Interviewer: The starting design is an antibody Fv against a gamma-glutamylcyclotransferase family protein from Persephonella.

The target is: MTDHLFVYGTLKRGYRLHHYLKNSRFVSEGFVKGYRMYLVSWYPAVVKGDGIVYGEVYKIDERTLKIIDRVEDEGSLYVREIENVETEKGIIPCYIYIYRGKVEGLKEIKSGRF

The Fv is: VH: QVQLVQSGAEVKKPGSSVKVSCKASGGTFSDYPYSWVRQAPGQGLEWMGWIVPIVNVTNYAQKFQGRVIITADESSNTAYMELNSLKSEDTAVYYCAKEPDYDGASPSEQLGLGLGIWGQGTMVTVSS VL: DIVLTQTPLSLPVSLGDQASISCRSSQSLLDEFGLTFLHWYLQKPGQSPKLLIYKVSNRASGVPDRFSGSGSGTDFTLKISRVEAEDLGVYFCSQSDLGMIYTFGAGTKLELK

Predicted starting complex, target first:
Amino acid sequence: MTDHLFVYGTLKRGYRLHHYLKNSRFVSEGFVKGYRMYLVSWYPAVVKGDGIVYGEVYKIDERTLKIIDRVEDEGSLYVREIENVETEKGIIPCYIYIYRGKVEGLKEIKSGRF
Amino acid sequence: QVQLVQSGAEVKKPGSSVKVSCKASGGTFSDYPYSWVRQAPGQGLEWMGWIVPIVNVTNYAQKFQGRVIITADESSNTAYMELNSLKSEDTAVYYCAKEPDYDGASPSEQLGLGLGIWGQGTMVTVSS
Amino acid sequence: DIVLTQTPLSLPVSLGDQASISCRSSQSLLDEFGLTFLHWYLQKPGQSPKLLIYKVSNRASGVPDRFSGSGSGTDFTLKISRVEAEDLGVYFCSQSDLGMIYTFGAGTKLELK
């Protein structure tokens, strides 16, 4: 269990879904190792792999987490896990949404930055 | 809400190149895919490729690989399609298109919505 | 590669008729999440294509309820319960996937007898 969320896509500052984090505190930029990023339709997705994914860490409450679970289609297209995110403030255990589908035929975002 | 406005008609000679623009207004630009679809006179629709501007990632249909370059300029909210080594069979109307704007529903309800927003089309005529 | 085959290629009608257009895919369009990204477009003369139906049976915004889509797997149908003059044009079925790669059928021209 954690009260931090790592976001790597459209929930980031300046992206169209960021308003779901309006009441959440930005903590730091960060990255997670052991993931590769692909484009799934109109937004990015990560799967386990030999890459690095970059994003933002937010401190969230349980109400916000429930909303984000719905927005990320948790339990169907995505699953929520806990990973250690590396930040300038140290390692922070964060929720991360991981794509559950096959990535064959999807475009990889090799930079790990959306 | 989003509107796509394309550049005007062009007449080109075989072997030359054409670059068609697609300006987006009334919505977000950078984090959505923009597709290019063409239609030869009296023919069907043919998807050429897309770009996601924020990450500068492209995907091209195999038929056009090596001849098409799709780019974007975030500062002007404009996507571009350049087709090189033009042939007479490249005479077509070229469309930019995208899926509809996000409406606040869950992501699963917003996947695979089809191309709901289309530019007006750009006629490109290739003749000797 | 997925091939979409539309029948008929030309469909002459009188106003008020029911019309039915078939689209057959060379392979199943049911994905691993139980989704099917089969769409229908109408292109009226001199206009850009307009999305009518997405994901088999969902009407796009502003599309009248006389349009309906159905089907599963490889076989799909667009029906117009009572054809109106504004419905004339060319109908395309199309499929996509989570990679946003699009394939189109050859089109069905709906025209007056």

How does it sit?

Designer: No binder here has been made or assayed; structures and binding effects alike are computed. Numbering is sequential along each chain. Binder residues carry VH or VL, and unlabelled residues are the target's.

CDR-H1 lies against Tyr15, Arg16 and Trp42, CDR-H2 covers Leu39, Lys107, Ile109 and Phe114, and CDR-H3 meets Trp42, Tyr43 and Leu77. CDR-L1 rests around Leu77 and Gly101, and CDR-L3 along Val40 and Ser41.

Interviewer: What does VH Gly104 to Leu, in CDR-H3, do to predicted binding?

Designer: The glycine only grazes Tyr20, and with leucine, predicted binding holds steady. The added side chain finds no lasting contact, which probably explains why. The glycine stays.

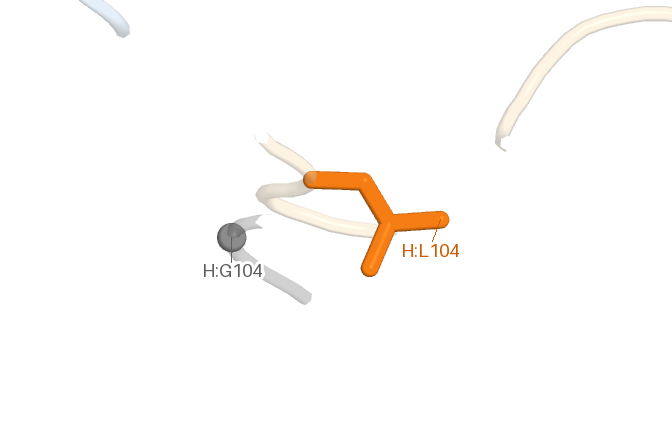
VH Gly104 to Leu, with the old residue gray and the new orange; target residues, otherwise blue, are too distant to appear. Here and below, any dashes link polar atoms that lie close in one sampled model; the text counts only contacts that most of the models share.

Interviewer: VH Pro107, in the same loop, rests on Tyr43. Would I regret ordering VH Pro107 to Arg?

Designer: No, it improves predicted binding and becomes the best design so far. Arginine lies against Tyr43 and Tyr78, forms a salt bridge with Glu72, and hydrogen bonds to Thr10 and Tyr43. Its backbone also bonds to that of Val71, while VH Ser108 gains a backbone bond to Asp73. Proline has no amide hydrogen to donate, so removing it may matter as much as adding arginine.

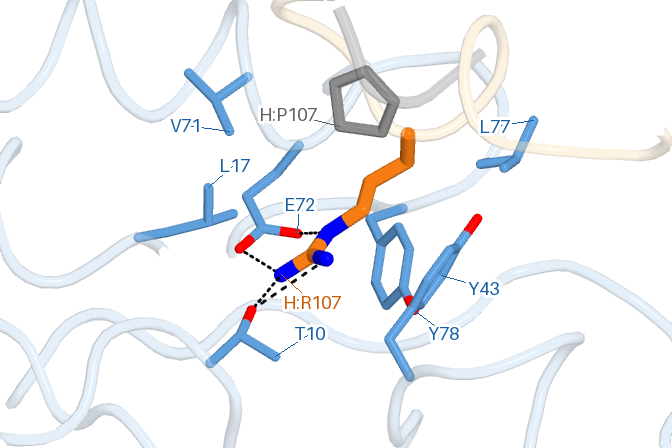
VH Pro107 to Arg, with Thr10, Tyr43, Val71 and Glu72.

Interviewer: Classify the effect on binding of VH Trp50 to Glu, VH Arg107 to Leu and VH Ser108 to Arg together.

Designer: The tryptophan, in CDR-H2, leans on Leu39 and Lys107, and the other two hold the stretch from Val71 to Asp73. Predicted binding decreases, so none is kept. Glutamate makes no stable contact. Leucine keeps the Val71 bond but loses the salt bridge, while VH Arg108 pairs with Asp73. I suspect the lost tryptophan packing, though this mutant cannot isolate it.

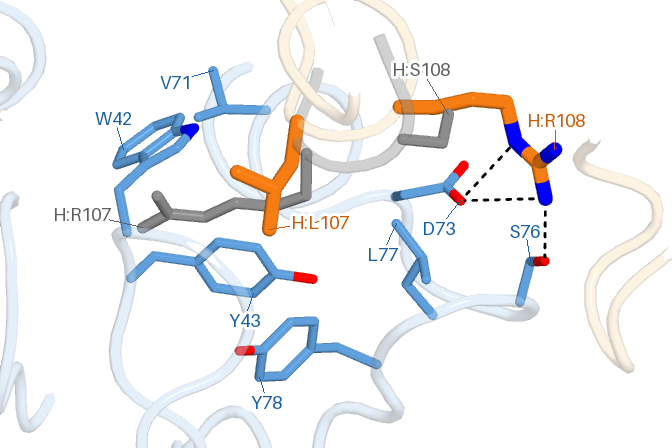
VH Arg107 to Leu and VH Ser108 to Arg, with Tyr43, Val71, Asp73 and Ser76.

Interviewer: What happens with VH Val55 to Phe, VH Arg107 to Pro and VH Leu111 to Asp?

Designer: The valine touches Ile109 and Phe114, the arginine Val71 and Glu72, and the leucine Tyr43 and Leu77. Modelled binding weakens sharply, and the mutant is dropped. It has no reliable placement to read contacts from. Restoring proline, crowding CDR-H2 or putting charge on a nonpolar patch could each contribute.

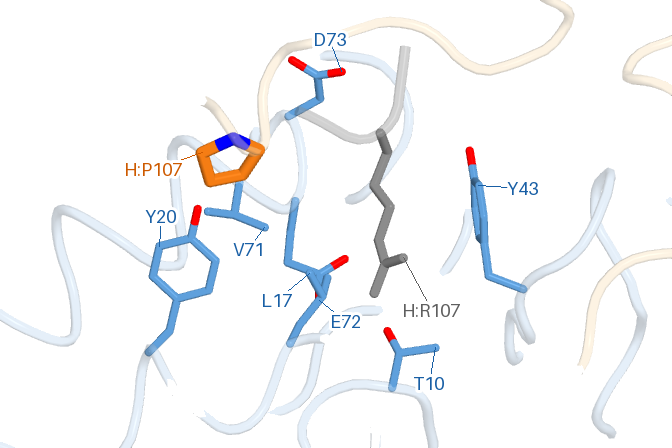
VH Arg107 to Pro, laid onto the earlier pose, with Tyr43, Val71 and Glu72.

Interviewer: VH Tyr32, in CDR-H1, touches Trp42 and hydrogen bonds to Arg16. Is VH Tyr32 to Trp an order I'd regret?

Designer: Probably; computed binding gets worse, so tyrosine stays. Tryptophan touches both residues without the hydrogen bond, and CDR-H2 loses contacts with Leu39 and Lys107. The larger ring may nudge neighbouring loops out of place.

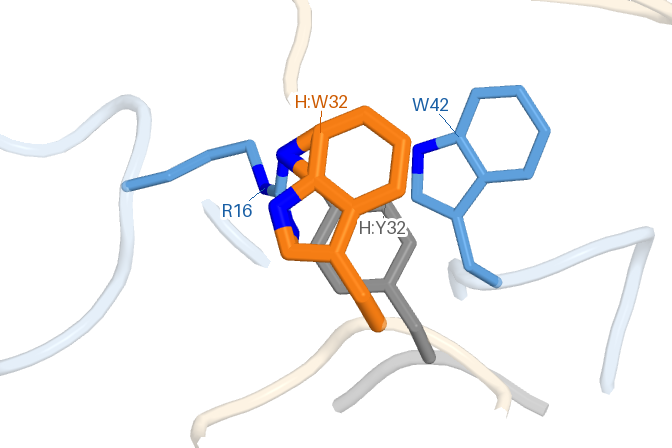
VH Tyr32 to Trp, with Arg16 and Trp42.

Interviewer: Take VH Asp101 to Gly, VH Ser108 to Ala and VL Leu98 to Ile. Is binding increased, decreased or unchanged?

Designer: The CDR-H3 aspartate brushes Arg16, the serine bonds to Asp73, and the CDR-L3 leucine pairs backbones with Ser41. The prediction is essentially unchanged, and none carries forward. Glycine skims Trp42, alanine meets Leu77, and isoleucine meets Val40 and Leu106. The backbone bonds to Asp73 and Ser41 survive, which may explain the tolerance.

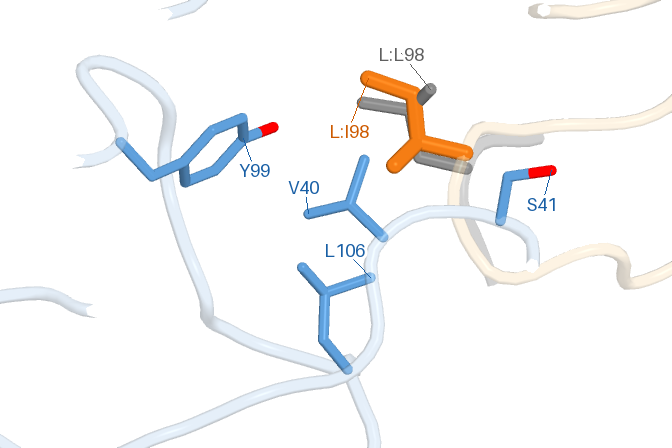
VL Leu98 to Ile, with Val40, Ser41, Tyr99 and Leu106.

Interviewer: What do VH Tyr32 to Leu, VH Val52 to Ser and VH Ala105 to Glu do?

Designer: The tyrosine contacts Arg16 and Trp42, the valine sits on Leu39, and the alanine just reaches Tyr20 and Val71. Nothing notable happens to predicted binding, so the best design so far stands. Leucine keeps Trp42, while serine and glutamate only graze Leu39 and Val71, respectively. The tyrosine's bond to Arg16 therefore looks dispensable.

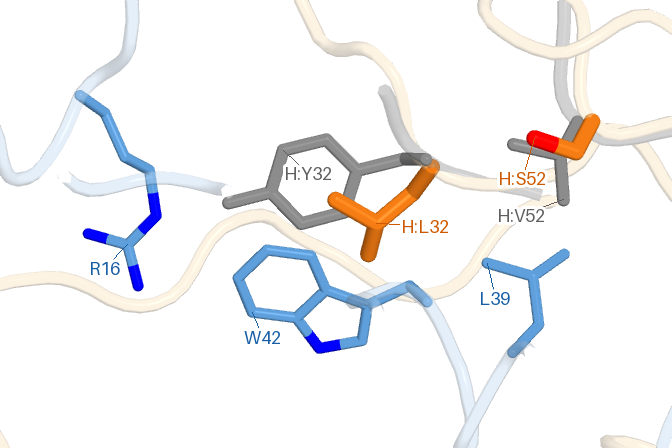
VH Tyr32 to Leu and VH Val52 to Ser, with Arg16, Leu39 and Trp42.

Interviewer: Would I regret VH Arg107 to Ile alone, given the arginine's links to Thr10, Val71 and Glu72?

Designer: Not really; expected binding is about the same, though arginine stays. Isoleucine nestles against Trp42, Tyr43 and Val71 and keeps the Val71 backbone bond. That suggests the salt bridge is optional, although new hydrogen bonds, from VH Thr28 to Arg16 and VH Tyr102 to Tyr20, may compensate.

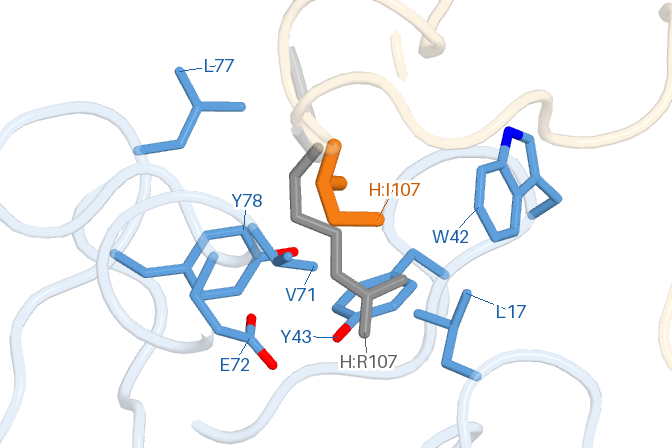
VH Arg107 to Ile, with Trp42, Tyr43, Val71 and Glu72.

Interviewer: VL Gly99, in CDR-L3, lightly touches Leu106. How would you classify VL Gly99 to Trp?

Designer: Predicted binding is greatly decreased, and glycine remains. Tryptophan merely brushes Gly14, while VL Leu98 loses its Ser41 bond and VL Glu32 leaves Gly101. The ring probably cannot fit without shifting the antibody.

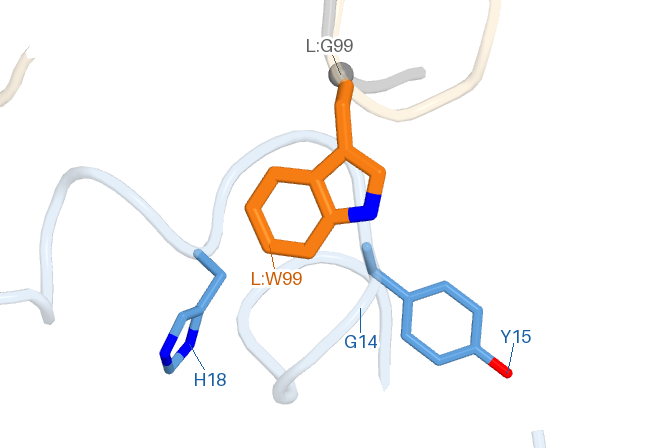
VL Gly99 to Trp, with the old binder laid onto the new pose beside Gly14, Tyr15 and His18.

Interviewer: What comes of VH Thr58 to Asp, VH Arg107 to Gln and VL Leu98 to Tyr?

Designer: The originals make backbone hydrogen bonds to Lys107, Val71 and Ser41, respectively. Computed binding becomes far weaker, and all three mutations are discarded. No trustworthy pose emerges, so contacts cannot tell us which is responsible.

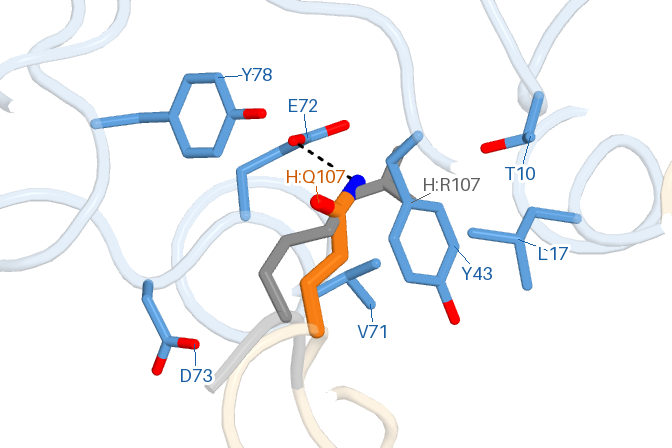
VH Arg107 to Gln, with Thr10, Tyr43, Val71 and Glu72.

Interviewer: In the best design so far, VH Asp31 of CDR-H1 skims Arg16, Trp42 and Phe114. Would I regret VH Asp31 to Tyr?

Designer: No, modelled binding improves, and the mutation is kept. Tyrosine settles against Tyr15, Trp42 and Phe114 and hydrogen bonds to the Arg16 backbone. A ring with a polar tip seems to suit this aromatic patch, outweighing the packing lost by VH Tyr32 on Arg16 and VH Ile54 on Phe114.

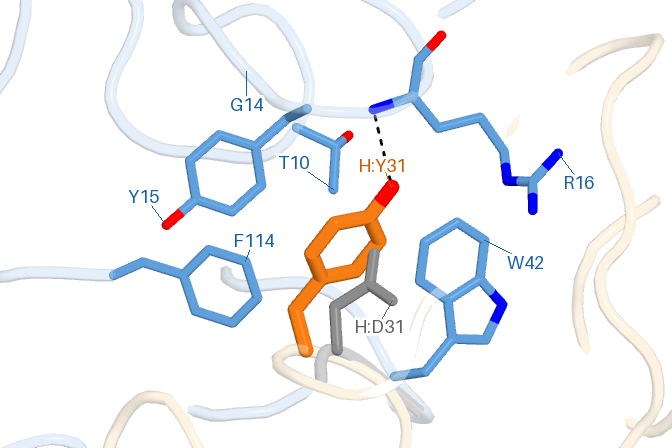
VH Asp31 to Tyr, with Tyr15, Arg16, Trp42 and Phe114.

Interviewer: Classify VL Gly99 to Leu, at the glycine bordering Leu106.

Designer: Binding is predicted to decrease, so it is not adopted. Leucine does contact Gly105 and Leu106, but VL Glu32 loses its hold on Gly101 and the Lys102 backbone. As with tryptophan, bulk here appears to dislodge neighbouring VL contacts.

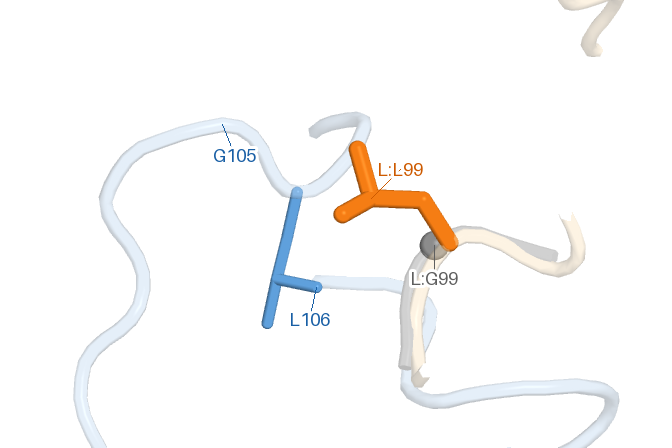
VL Gly99 to Leu, with Gly105 and Leu106.

Interviewer: What do VH Ile54 to Asn, VH Ser108 to Arg and VH Gln110 to Val do to binding?

Designer: The isoleucine touches Tyr15, the serine Asp73 and Leu77, and the glutamine Trp42. Together the mutations strengthen predicted binding, giving a new best design so far. Asparagine makes only glancing contact, arginine forms a salt bridge with Asp73 and a hydrogen bond with Ser76, and valine rests on Tyr43. VH Asp103 gains a bond to His19, while VH Tyr32 and VH Arg107 shed hydrogen bonds.

Charge pairing and nonpolar packing plausibly help, but no single mutation earns the credit. VH Arg108 makes the same contacts in the earlier mutant that fares worse.

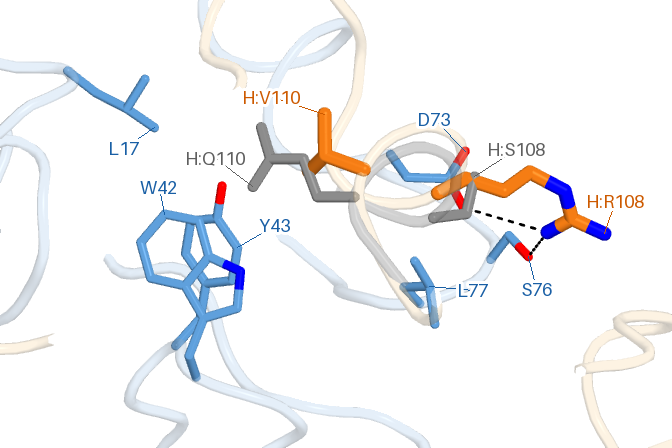
VH Ser108 to Arg and VH Gln110 to Val, with Trp42, Tyr43, Asp73 and Ser76.

Interviewer: Would I regret ordering VH Tyr31 to Leu, VH Tyr32 to Phe and VL Phe33 to Asp?

Designer: VH Tyr31 now contacts Thr10, Tyr15, Arg16 and Phe114, and VH Tyr32 touches Trp42. VL Phe33, in CDR-L1, sits among Ser76, Leu77, Tyr99 and Gly101. You probably would; predicted binding gets much worse, and nothing is kept. VH Leu31 retains only Tyr15, VH Phe32 meets Arg16 and Trp42, and VL Asp33 hardly reaches Leu77. Losing two well-seated rings is the likely cost, though their shares are unknown.

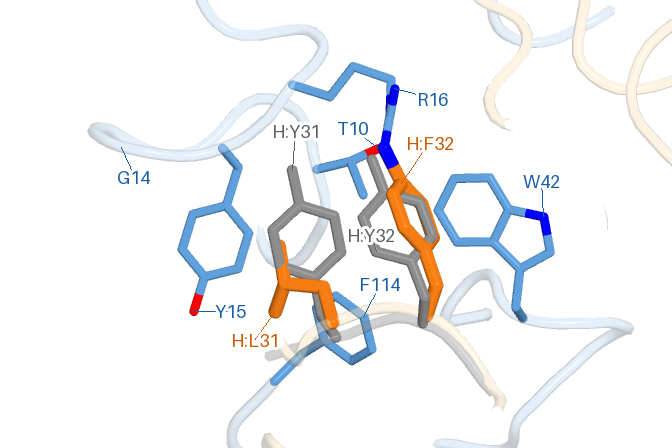
VH Tyr31 to Leu and VH Tyr32 to Phe, with Tyr15, Arg16, Trp42 and Phe114.

Interviewer: And VH Tyr31 to Asp alone, at that ring beside Tyr15 and Phe114: increased, decreased or unchanged?

Designer: Computed binding is decreased, so tyrosine stays. Aspartate finds no consistent partner, and VH Asp101 stops pressing against Arg16. This reversal supports the idea that the tyrosine's packing and hydrogen bond still matter after the other changes.

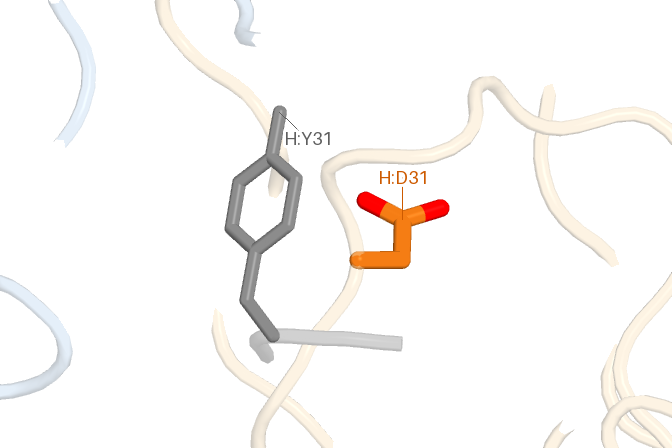
VH Tyr31 to Asp, with the old binder laid onto the new pose and no target residue near enough to draw.

Interviewer: Which design is best overall?

Designer: The one combining VH Asp31 to Tyr, VH Ile54 to Asn, VH Pro107 to Arg, VH Ser108 to Arg and VH Gln110 to Val, with VL unchanged. It is predicted to bind far better than the start, with a confidently modelled interface.

Its sequence is: VH: QVQLVQSGAEVKKPGSSVKVSCKASGGTFSYYPYSWVRQAPGQGLEWMGWIVPNVNVTNYAQKFQGRVIITADESSNTAYMELNSLKSEDTAVYYCAKEPDYDGASRREVLGLGLGIWGQGTMVTVSS VL: DIVLTQTPLSLPVSLGDQASISCRSSQSLLDEFGLTFLHWYLQKPGQSPKLLIYKVSNRASGVPDRFSGSGSGTDFTLKISRVEAEDLGVYFCSQSDLGMIYTFGAGTKLELK

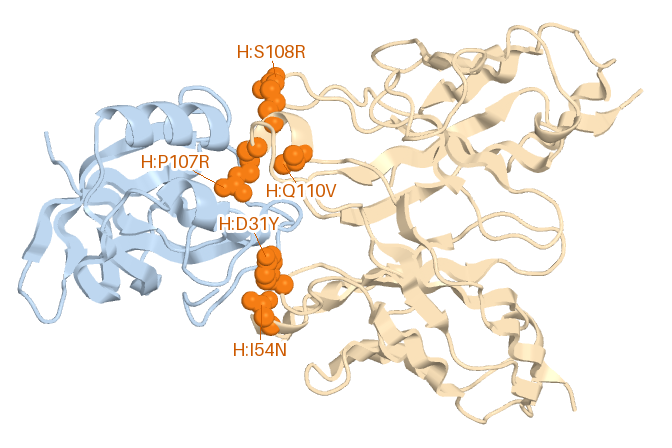
The whole final complex, with the target pale blue, the binder pale orange and side chains that differ from the start as orange spheres.

Interviewer: What does this target want from a binder?

Designer: The predictions most clearly favor tyrosine at VH 31, against Tyr15 and Phe114, and a residue at VH 107 that covers Tyr43 and bonds to the Val71 backbone. Arginine and isoleucine both serve there. They also favor arginine at VH 108 facing Asp73, valine at VH 110 and asparagine at VH 54, though only as a set.

On the less direct evidence of combined mutations, they favor keeping large nonpolar side chains at VH 50 over Leu39 and Lys107, and at VH 111 and VL 33 around Leu77, and keeping acidic ones out. They disfavor proline at VH 107, tryptophan at VH 32, and bulk in place of VL Gly99, where added contact can come at the expense of the neighbours.